User: A tyrosine on a target helix sits among leucines and phenylalanines, with acidic residues nearby. It belongs to an Hpt domain-containing protein from a Verrucomicrobiota bacterium, possibly shown here as just one domain. How does this nanobody meet it?

Target: MGSIHSDPRQLPLLDYHQLETFAVIGVADYLRLLTEVIEDIPKQMDQIRAAIQEGNVPQILARAHGLRGLVAYFGCVAMTESLAQLEKQEHFPPAQATAIHAELQSVWQQSLAALNAWQQSLPSSSP

Starting nanobody: EVQLVESGGGLVQAGGSLRLSCVASGITYSLDAMAWYRQPPGNERDWVATILIGFTYYADSVKGRFTVSRDNAKNTLYLQMNSLEPEDTATYYCWDFNRGIWGQGTLVTVSS

Co-folded model of the target and the binder:
């Protein structure tokens, strides 16, 4: 009962302590990598939608698991939890593909806005 | 404590191939978040390739020619370099994002 706050919509978008750790390690290189990853995430979400439309449950789970690991590295807490919840589903009716994708897209768009805002708060004078 | 040791560098003719290795010692954790960088003579380090979980990313200058991979059983990160060009001449370093450590580097020289 005391753990009901695990609703993905109640979680923060980002883990800023994790992001700050990456910034200390190599801000410029981290940001360059993040640019590539940001472009890849919508493609991965489209692949999840396609797997649901095909009824391919093993592929749905494999892609959700891989994407969850990826977004977790960048501290995307809400996105990580949304994908974890998807991995826990027992059934994936193909008719739900668009709604599942739209929910992931909504969380991702908020997370991306937060990542962009965080990037703009970093010192631009490193090297 | 993890230490990274690169190897496999050397002199190769343009158009040739070379495979670099980066062995992680002192720990058995997977190489989840690793990268290759290179430092051309007299220049700053440039990003080459990254592997995150099962995803790979490449700088535009090496896409289609270089492949990053890993063998977690051997704690080894690889960089397969094909169709090498003189502009690929550099000291190549591996980087561990989780631990924030560099290897010592391995020199690749591509002759015309």
């Amino acid at each position: 009962m005391g753990s009901i706050h695990s609703d993905p919509r109640q979680l923060p978008l980002l883990d800023y302590h994790q992001l700050e750790t990456f910034a200390v390690i190599g801000v410029a290189d981290y940001l360059r990598l993040l640019t590539e990853v940001i472009e890849d995430i919508p493609k991965q979400m489209d692949q999840i939608r396609a797997a649901i439309q095909e009824g391919n449950v093993p592929q749905i789970l494999a892609r959700a698991h891989g994407l969850r690991g990826l977004v977790a590295y960048f501290g995307c807490v809400a996105m990580t939890e949304s994908l974890a919840q998807l991995e826990k589903q027992e059934h994936f009716p193909p008719a739900q593909a668009t709604a599942i994708h739209a929910e992931l897209q909504s969380v991702w768009q908020q997370s991306l806005a937060a990542l962009n805002a965080w990037q703009q708060s970093l010192p631009s004078s490193s090297p | 404590e993890v230490q990274l040791v690169e190897s496999g560098g050397g002199l190769v003719q343009a158009g040739g191939s070379l495979r670099l290795s980066c062995v992680a010692s002192g720990i058995t954790y997977s190489l989840d978040a690793m990268a290759w960088y290179r430092q051309p003579p007299g220049n700053e380090r440039d990003w080459v390739a990254t592997i995150l979980i099962g995803f790979t990313y490449y700088a535009d200058s090496v896409k289609g020619r270089f492949t990053v991979s890993r063998d977690n059983a051997k704690n080894t990160l690889y960089l397969q370099m094909n169709s090498l060009e003189p502009e690929d001449t550099a000291t190549y370093y591996c980087w561990d994002f989780n631990r924030g450590i560099w290897g010592q580097g391995t020199l690749v020289t591509v002759s015309s």

Model: Every structure and binding outcome here is computed, not measured. Numbering is sequential along each chain, with no antibody scheme. The tyrosine is the target's Y73, which the binder approaches with all three CDR loops. CDR2 also covers the target's L33, L70 and F74, while CDR3 reaches its F22 and I25. Each design is compared with the reference, the best design so far.

User: The binder's G100, in CDR3, only grazes the target's I25. What does G100Q do?

Model: Computed binding goes up, and this design becomes the reference. Q100 rests against the target's V24, probably filling space that glycine leaves empty. Elsewhere, the binder's D46 gains a salt bridge to the target's R32, though it also nears the like-charged D29, and the binder's F97 loses touch with the target's L33.

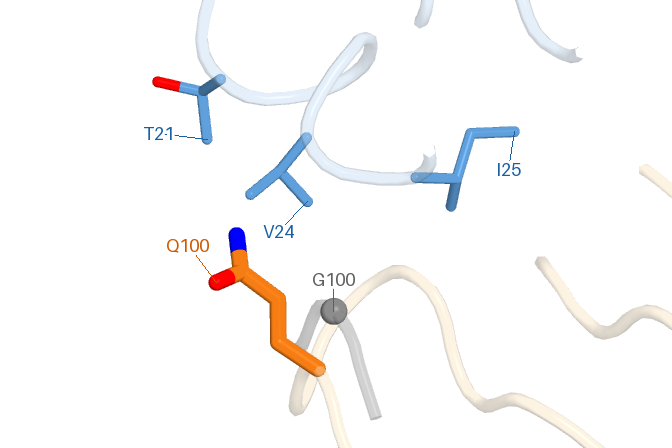
G100Q beside the target's T21, V24 and I25, with the old side chain gray, the new one orange and target residues blue. These views use one predicted model apiece and draw its polar contacts as dashes; the text follows the consensus of the predictions, so the two can differ.

User: In CDR2, L52 touches the target's F22, L70 and F74, and I53 touches its G69 and Y73. What about L52W with I53S?

Model: The pair scores far below the reference, and the binder has no reliable placement. Tryptophan may crowd the hydrophobic patch, or serine may give up useful nonpolar contact, but the two effects cannot be separated.

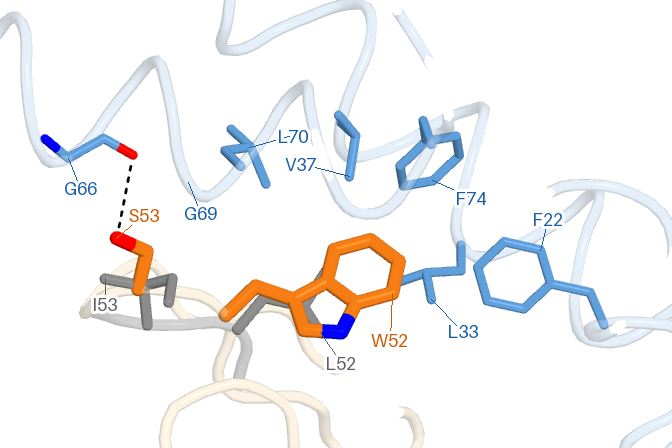
L52W and I53S near the target's F22, G69, L70 and F74.

User: F55, also in CDR2, lies against the target's Q44, G66 and L70. How does F55Y fare?

Model: It brings a large predicted loss. Y55 only brushes the target's D40 and Q44, and the binder's D46 loses its salt bridge. The added hydroxyl probably fits poorly in this close, largely nonpolar spot, displacing the ring.

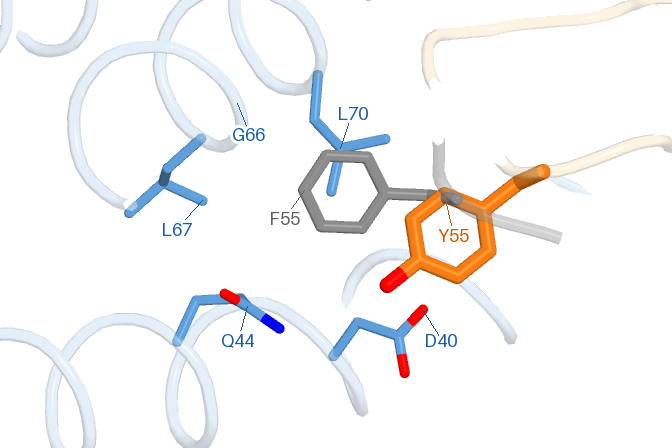
F55Y with the target's D40, Q44, G66 and L70.

User: The binder's Y57, in CDR2, spans the target's L33, E36, V37 and L70 and hydrogen-bonds to its D40. What happens with Y57L?

Model: Computed binding goes down sharply, and no dependable complex emerges. Leucine is hydrophobic but has neither the flat ring nor the hydroxyl, so it likely cannot both cover this surface and reach D40.

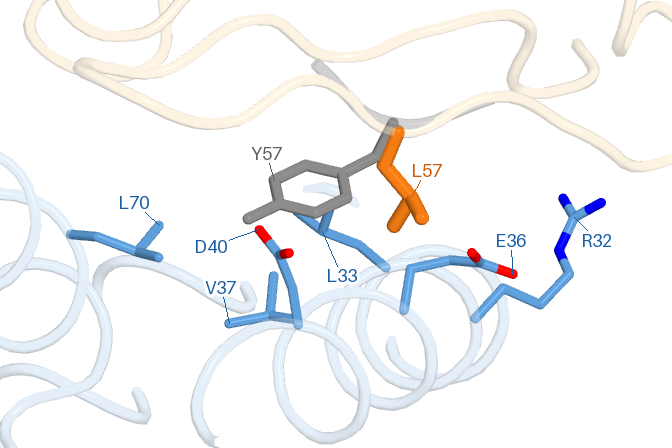
Y57L laid onto the earlier design's pose, near the target's L33, E36, V37 and D40.

User: Suppose Y57N replaces that same tyrosine, together with A33V in CDR1, where the alanine touches the target's Y73?

Model: That design ranks much lower, with its position on the target uncertain. Asparagine can hydrogen-bond but is probably too short to stand in for tyrosine. Since the substitutions come together, the effect of valine itself is unknown.

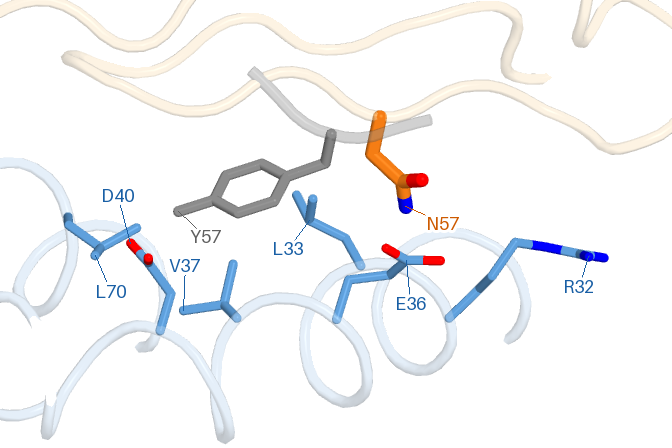
Y57N with the target's L33, E36, V37 and D40.

User: S30, in CDR1, has no consistent contact with the target. Does S30N matter?

Model: Computed binding is essentially unchanged, and the reference stays. N30 makes no lasting contact either, so this exchange of small polar residues appears to lie outside the interface.

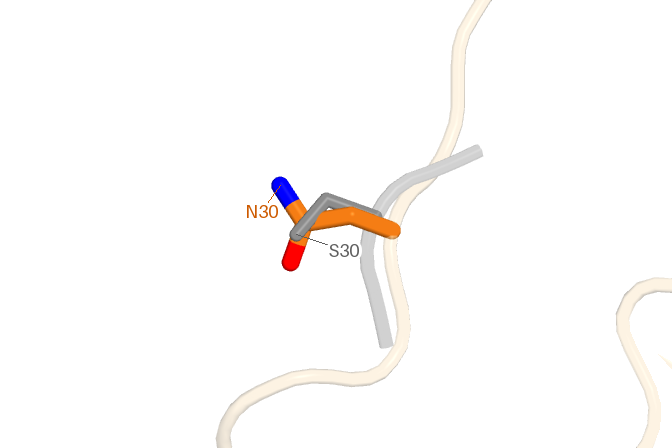
S30N, with no target residue close enough to be drawn.

User: In CDR3, F97 sits against the target's F22 and I25. What follows from F97N?

Model: It is predicted to diminish binding greatly. N97 touches the target's Y73 instead, while the binder's I53 loses its contact with that tyrosine and N98 its hydrogen bond to it. Q100 also leaves the target's V24. A small amide probably cannot cover the hydrophobic patch, and the neighboring contacts suffer with it.

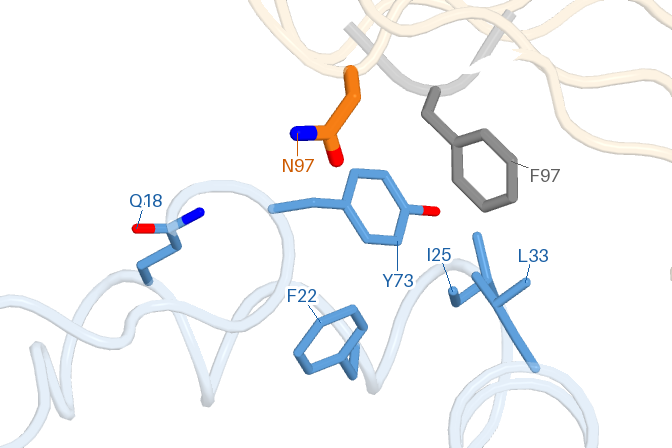
F97N among the target's F22, I25, L33 and Y73.

User: The binder's L52 meets the target's F22, L70 and F74, and N98, in CDR3, lies against its Y73 and hydrogen-bonds to it. What about L52G with N98H?

Model: Together they score well below the reference. Neither new residue keeps a stable contact, and the binder shifts, bringing its T50 and F55 onto the target's Y73 and breaking the salt bridge to R32. Either the space left by leucine or the missing hydrogen bond could be responsible.

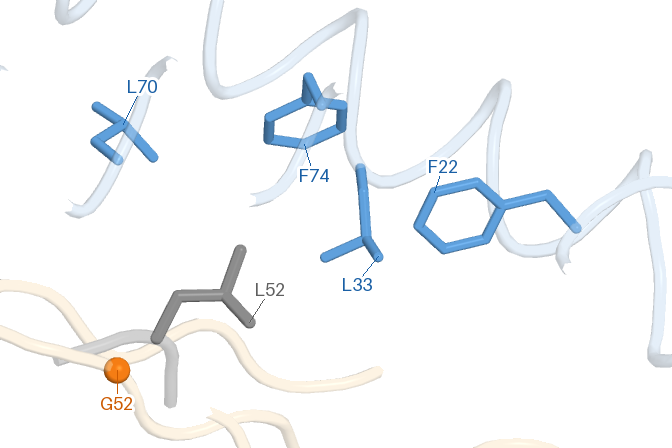
L52G facing the target's F22, L33, L70 and F74.

User: What does Y57E do in place of the binder's tyrosine that covers the target's L33 and V37 and bonds to D40?

Model: The predicted loss is large, and the binder finds no trustworthy orientation. Besides removing the ring, glutamate would put a negative charge near the target's E36 and D40, which probably repel it.

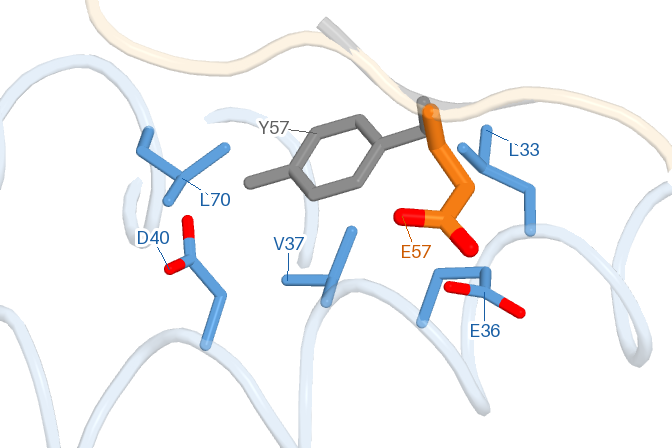
Y57E laid onto the earlier design's pose, near the target's L33, E36 and D40.

User: The binder's I53 rests on the target's G69 and Y73. How does I53W compare?

Model: It ranks far lower. W53 contacts the target's H65 and G66 instead, and on the other side of the interface the binder's Y37 loses the target's D29 and the salt bridge to R32 disappears. The bulky ring likely cannot fit where isoleucine sits and disturbs how the whole binder is seated.

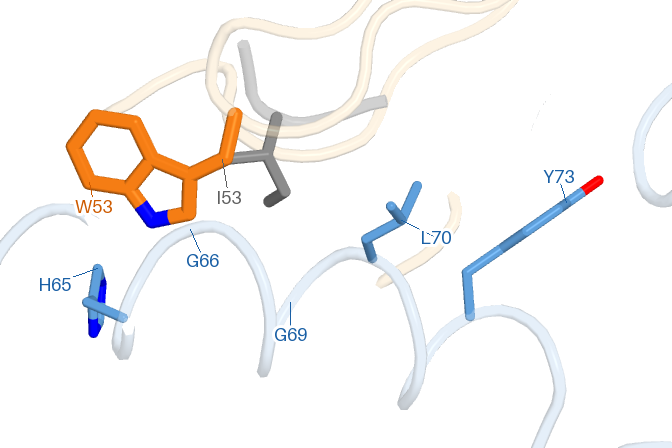
I53W alongside the target's H65, G66, G69 and Y73.

User: And Y57I, at the binder position that reaches across the target's L33 and V37 to D40?

Model: Computed binding drops steeply, with no credible arrangement of the two proteins. As with leucine, a branched hydrophobic side chain seems unable to replace a long, flat one with a polar tip.

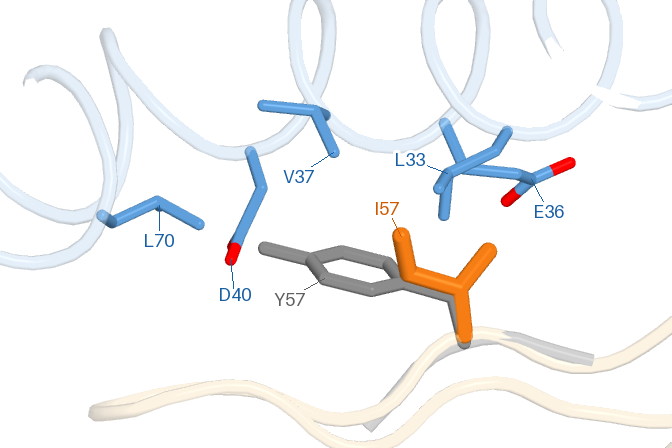
Y57I laid onto the earlier design's pose, near the target's L33, V37, D40 and L70.

User: The binder's F55 touches the target's Q44, G66 and L70, and F97 touches its F22 and I25. What comes of F55R with F97W?

Model: The combination is predicted to diminish binding substantially. R55 hydrogen-bonds to the target's Q44 but gives up G66 and L70, whereas W97 keeps F22 and I25 and adds L33. The lost nonpolar contact at position 55 is a plausible cause, echoing F55Y, although tryptophan may contribute.

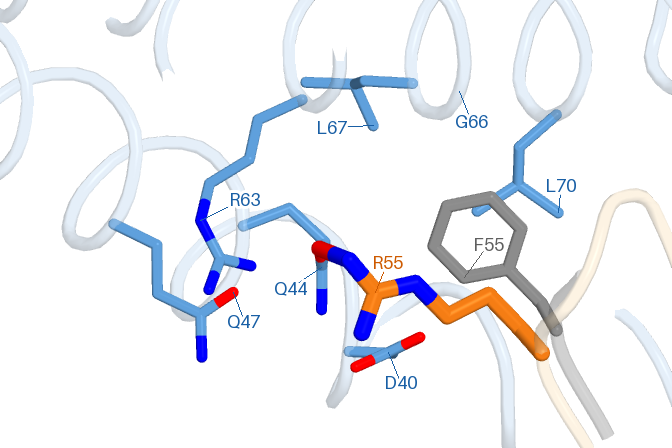
F55R with the target's D40, Q44, G66 and L70.

User: Y57M puts a flexible side chain where the binder's tyrosine meets the target's L33, E36, V37, D40 and L70. What is the result?

Model: This design scores far below the reference, and its docking is unresolved. Methionine offers length but no ring or hydroxyl. The replacements at this position suggest that both features may matter, though none tests them separately.

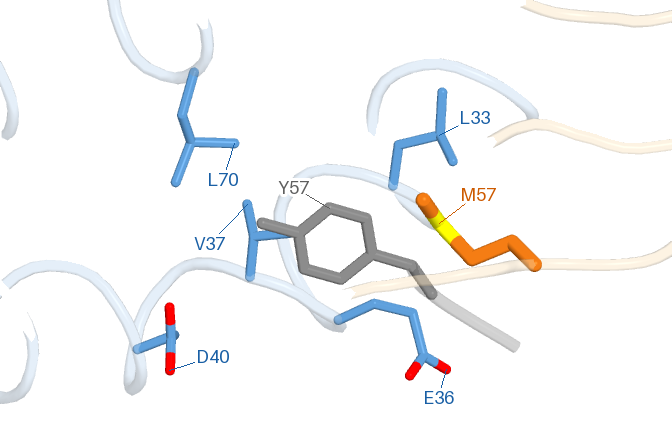
Y57M laid onto the earlier design's pose, near the target's L33, V37, D40 and L70.

User: What about L52F alone, where the binder's leucine touches the target's F22, L70 and F74?

Model: It ranks lower. F52 keeps the target's L70 and F74 and picks up L33 and Y73, but loses F22, while the binder's Q100 slips off V24. The ring suits the patch chemically, so shape is the likelier problem.

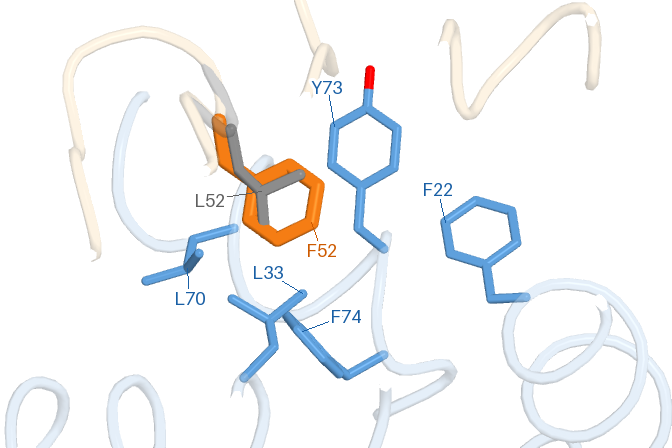
L52F among the target's F22, L33, L70, Y73 and F74.

User: In CDR3, F97 touches the target's F22 and I25, and Q100 touches its V24. What happens with F97Y and Q100G?

Model: The design scores about level with the reference, which is retained. Y97 contacts the target's F22 and L33, and G100 has no persistent contact. Returning to glycine undoes an earlier predicted gain, so tyrosine may be making up the difference.

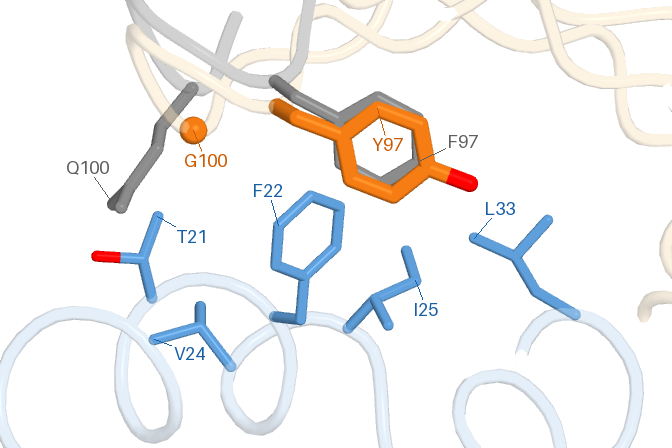
F97Y and Q100G near the target's F22, V24, I25 and L33.

User: How does F97R do in place of the binder's ring on the target's F22 and I25?

Model: Computed binding goes down by a wide margin. R97 turns to the target's Y73 and hydrogen-bonds to it, while the binder loses its contacts with D29 and its salt bridge to R32. Like asparagine, arginine abandons the hydrophobic patch, and a new hydrogen bond apparently does not compensate.

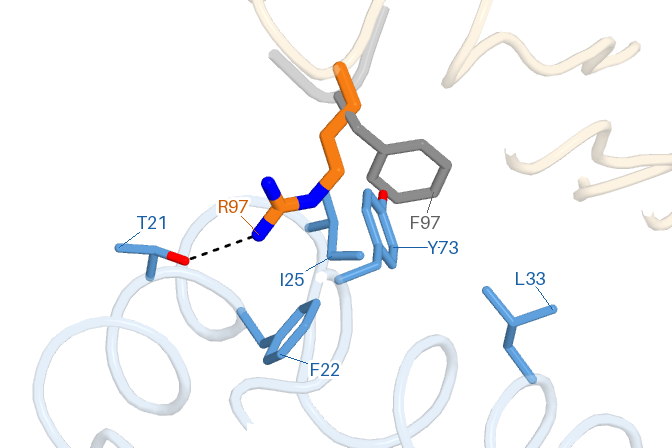
F97R with the target's F22, I25, L33 and Y73.

User: With the binder's F97 on the target's F22 and I25, and N98 hydrogen-bonded to its Y73, what does F97Y with N98D give?

Model: The pair gives a predicted gain and becomes the reference. Y97 lies against the target's F22 and L33, while D98 keeps both the contact and the hydrogen bond with Y73. Tyrosine preserves an aromatic ring, and aspartate may accept the hydrogen bond more strongly than asparagine. The contacts change little, however, and do not show how the credit divides.

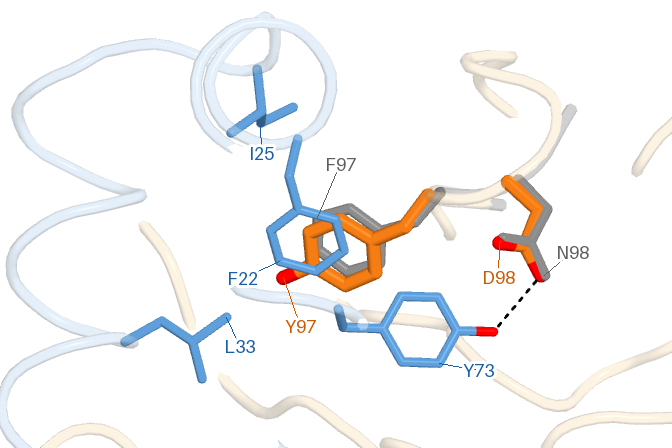
F97Y and N98D beside the target's F22, I25, L33 and Y73.

User: Which design is best overall?

Model: The one carrying F97Y, N98D and G100Q, all in CDR3. It ranks far higher than the starting nanobody, and its interface is predicted with confidence.

Final nanobody: EVQLVESGGGLVQAGGSLRLSCVASGITYSLDAMAWYRQPPGNERDWVATILIGFTYYADSVKGRFTVSRDNAKNTLYLQMNSLEPEDTATYYCWDYDRQIWGQGTLVTVSS

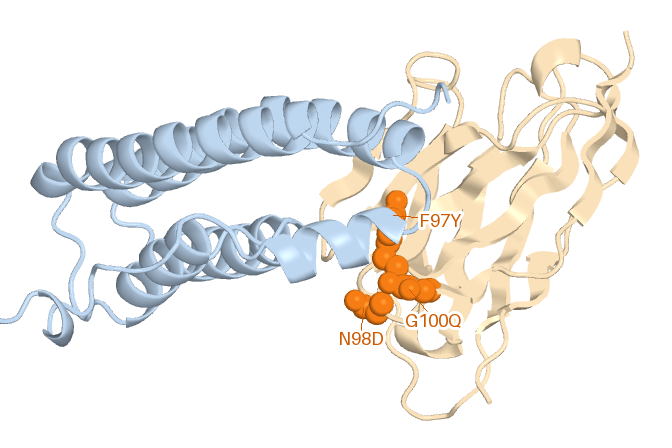
The whole final complex, with the target pale blue, the binder pale orange and side chains that differ from the start as orange spheres.

User: What does this target want from a binder?

Model: The predictions favor a closely fitted hydrophobic center with polar contacts at its edges. In the binder's CDR2, they favor leucine at 52 against the target's F22, L70 and F74, isoleucine at 53 against G69 and Y73, and phenylalanine at 55 over G66 and L70. Tyrosine is the choice at 57, where it covers the target's L33 and V37 and hydrogen-bonds to D40.

In CDR3, they favor an aromatic ring at 97 against the target's F22, a short hydrogen-bonding side chain at 98 for Y73, and glutamine at 100 beside V24. The framework adds W47 against the target's L33 and salt bridges from D46 to R32 and K63 to E36, though no substitution tests these.

The predictions argue against bulkier residues at the binder's 52 and 53, a polar tip at 55, and loss of the ring at 57 or 97. On this surface, a new hydrogen bond does not appear worth giving up a well-fitted hydrophobic contact.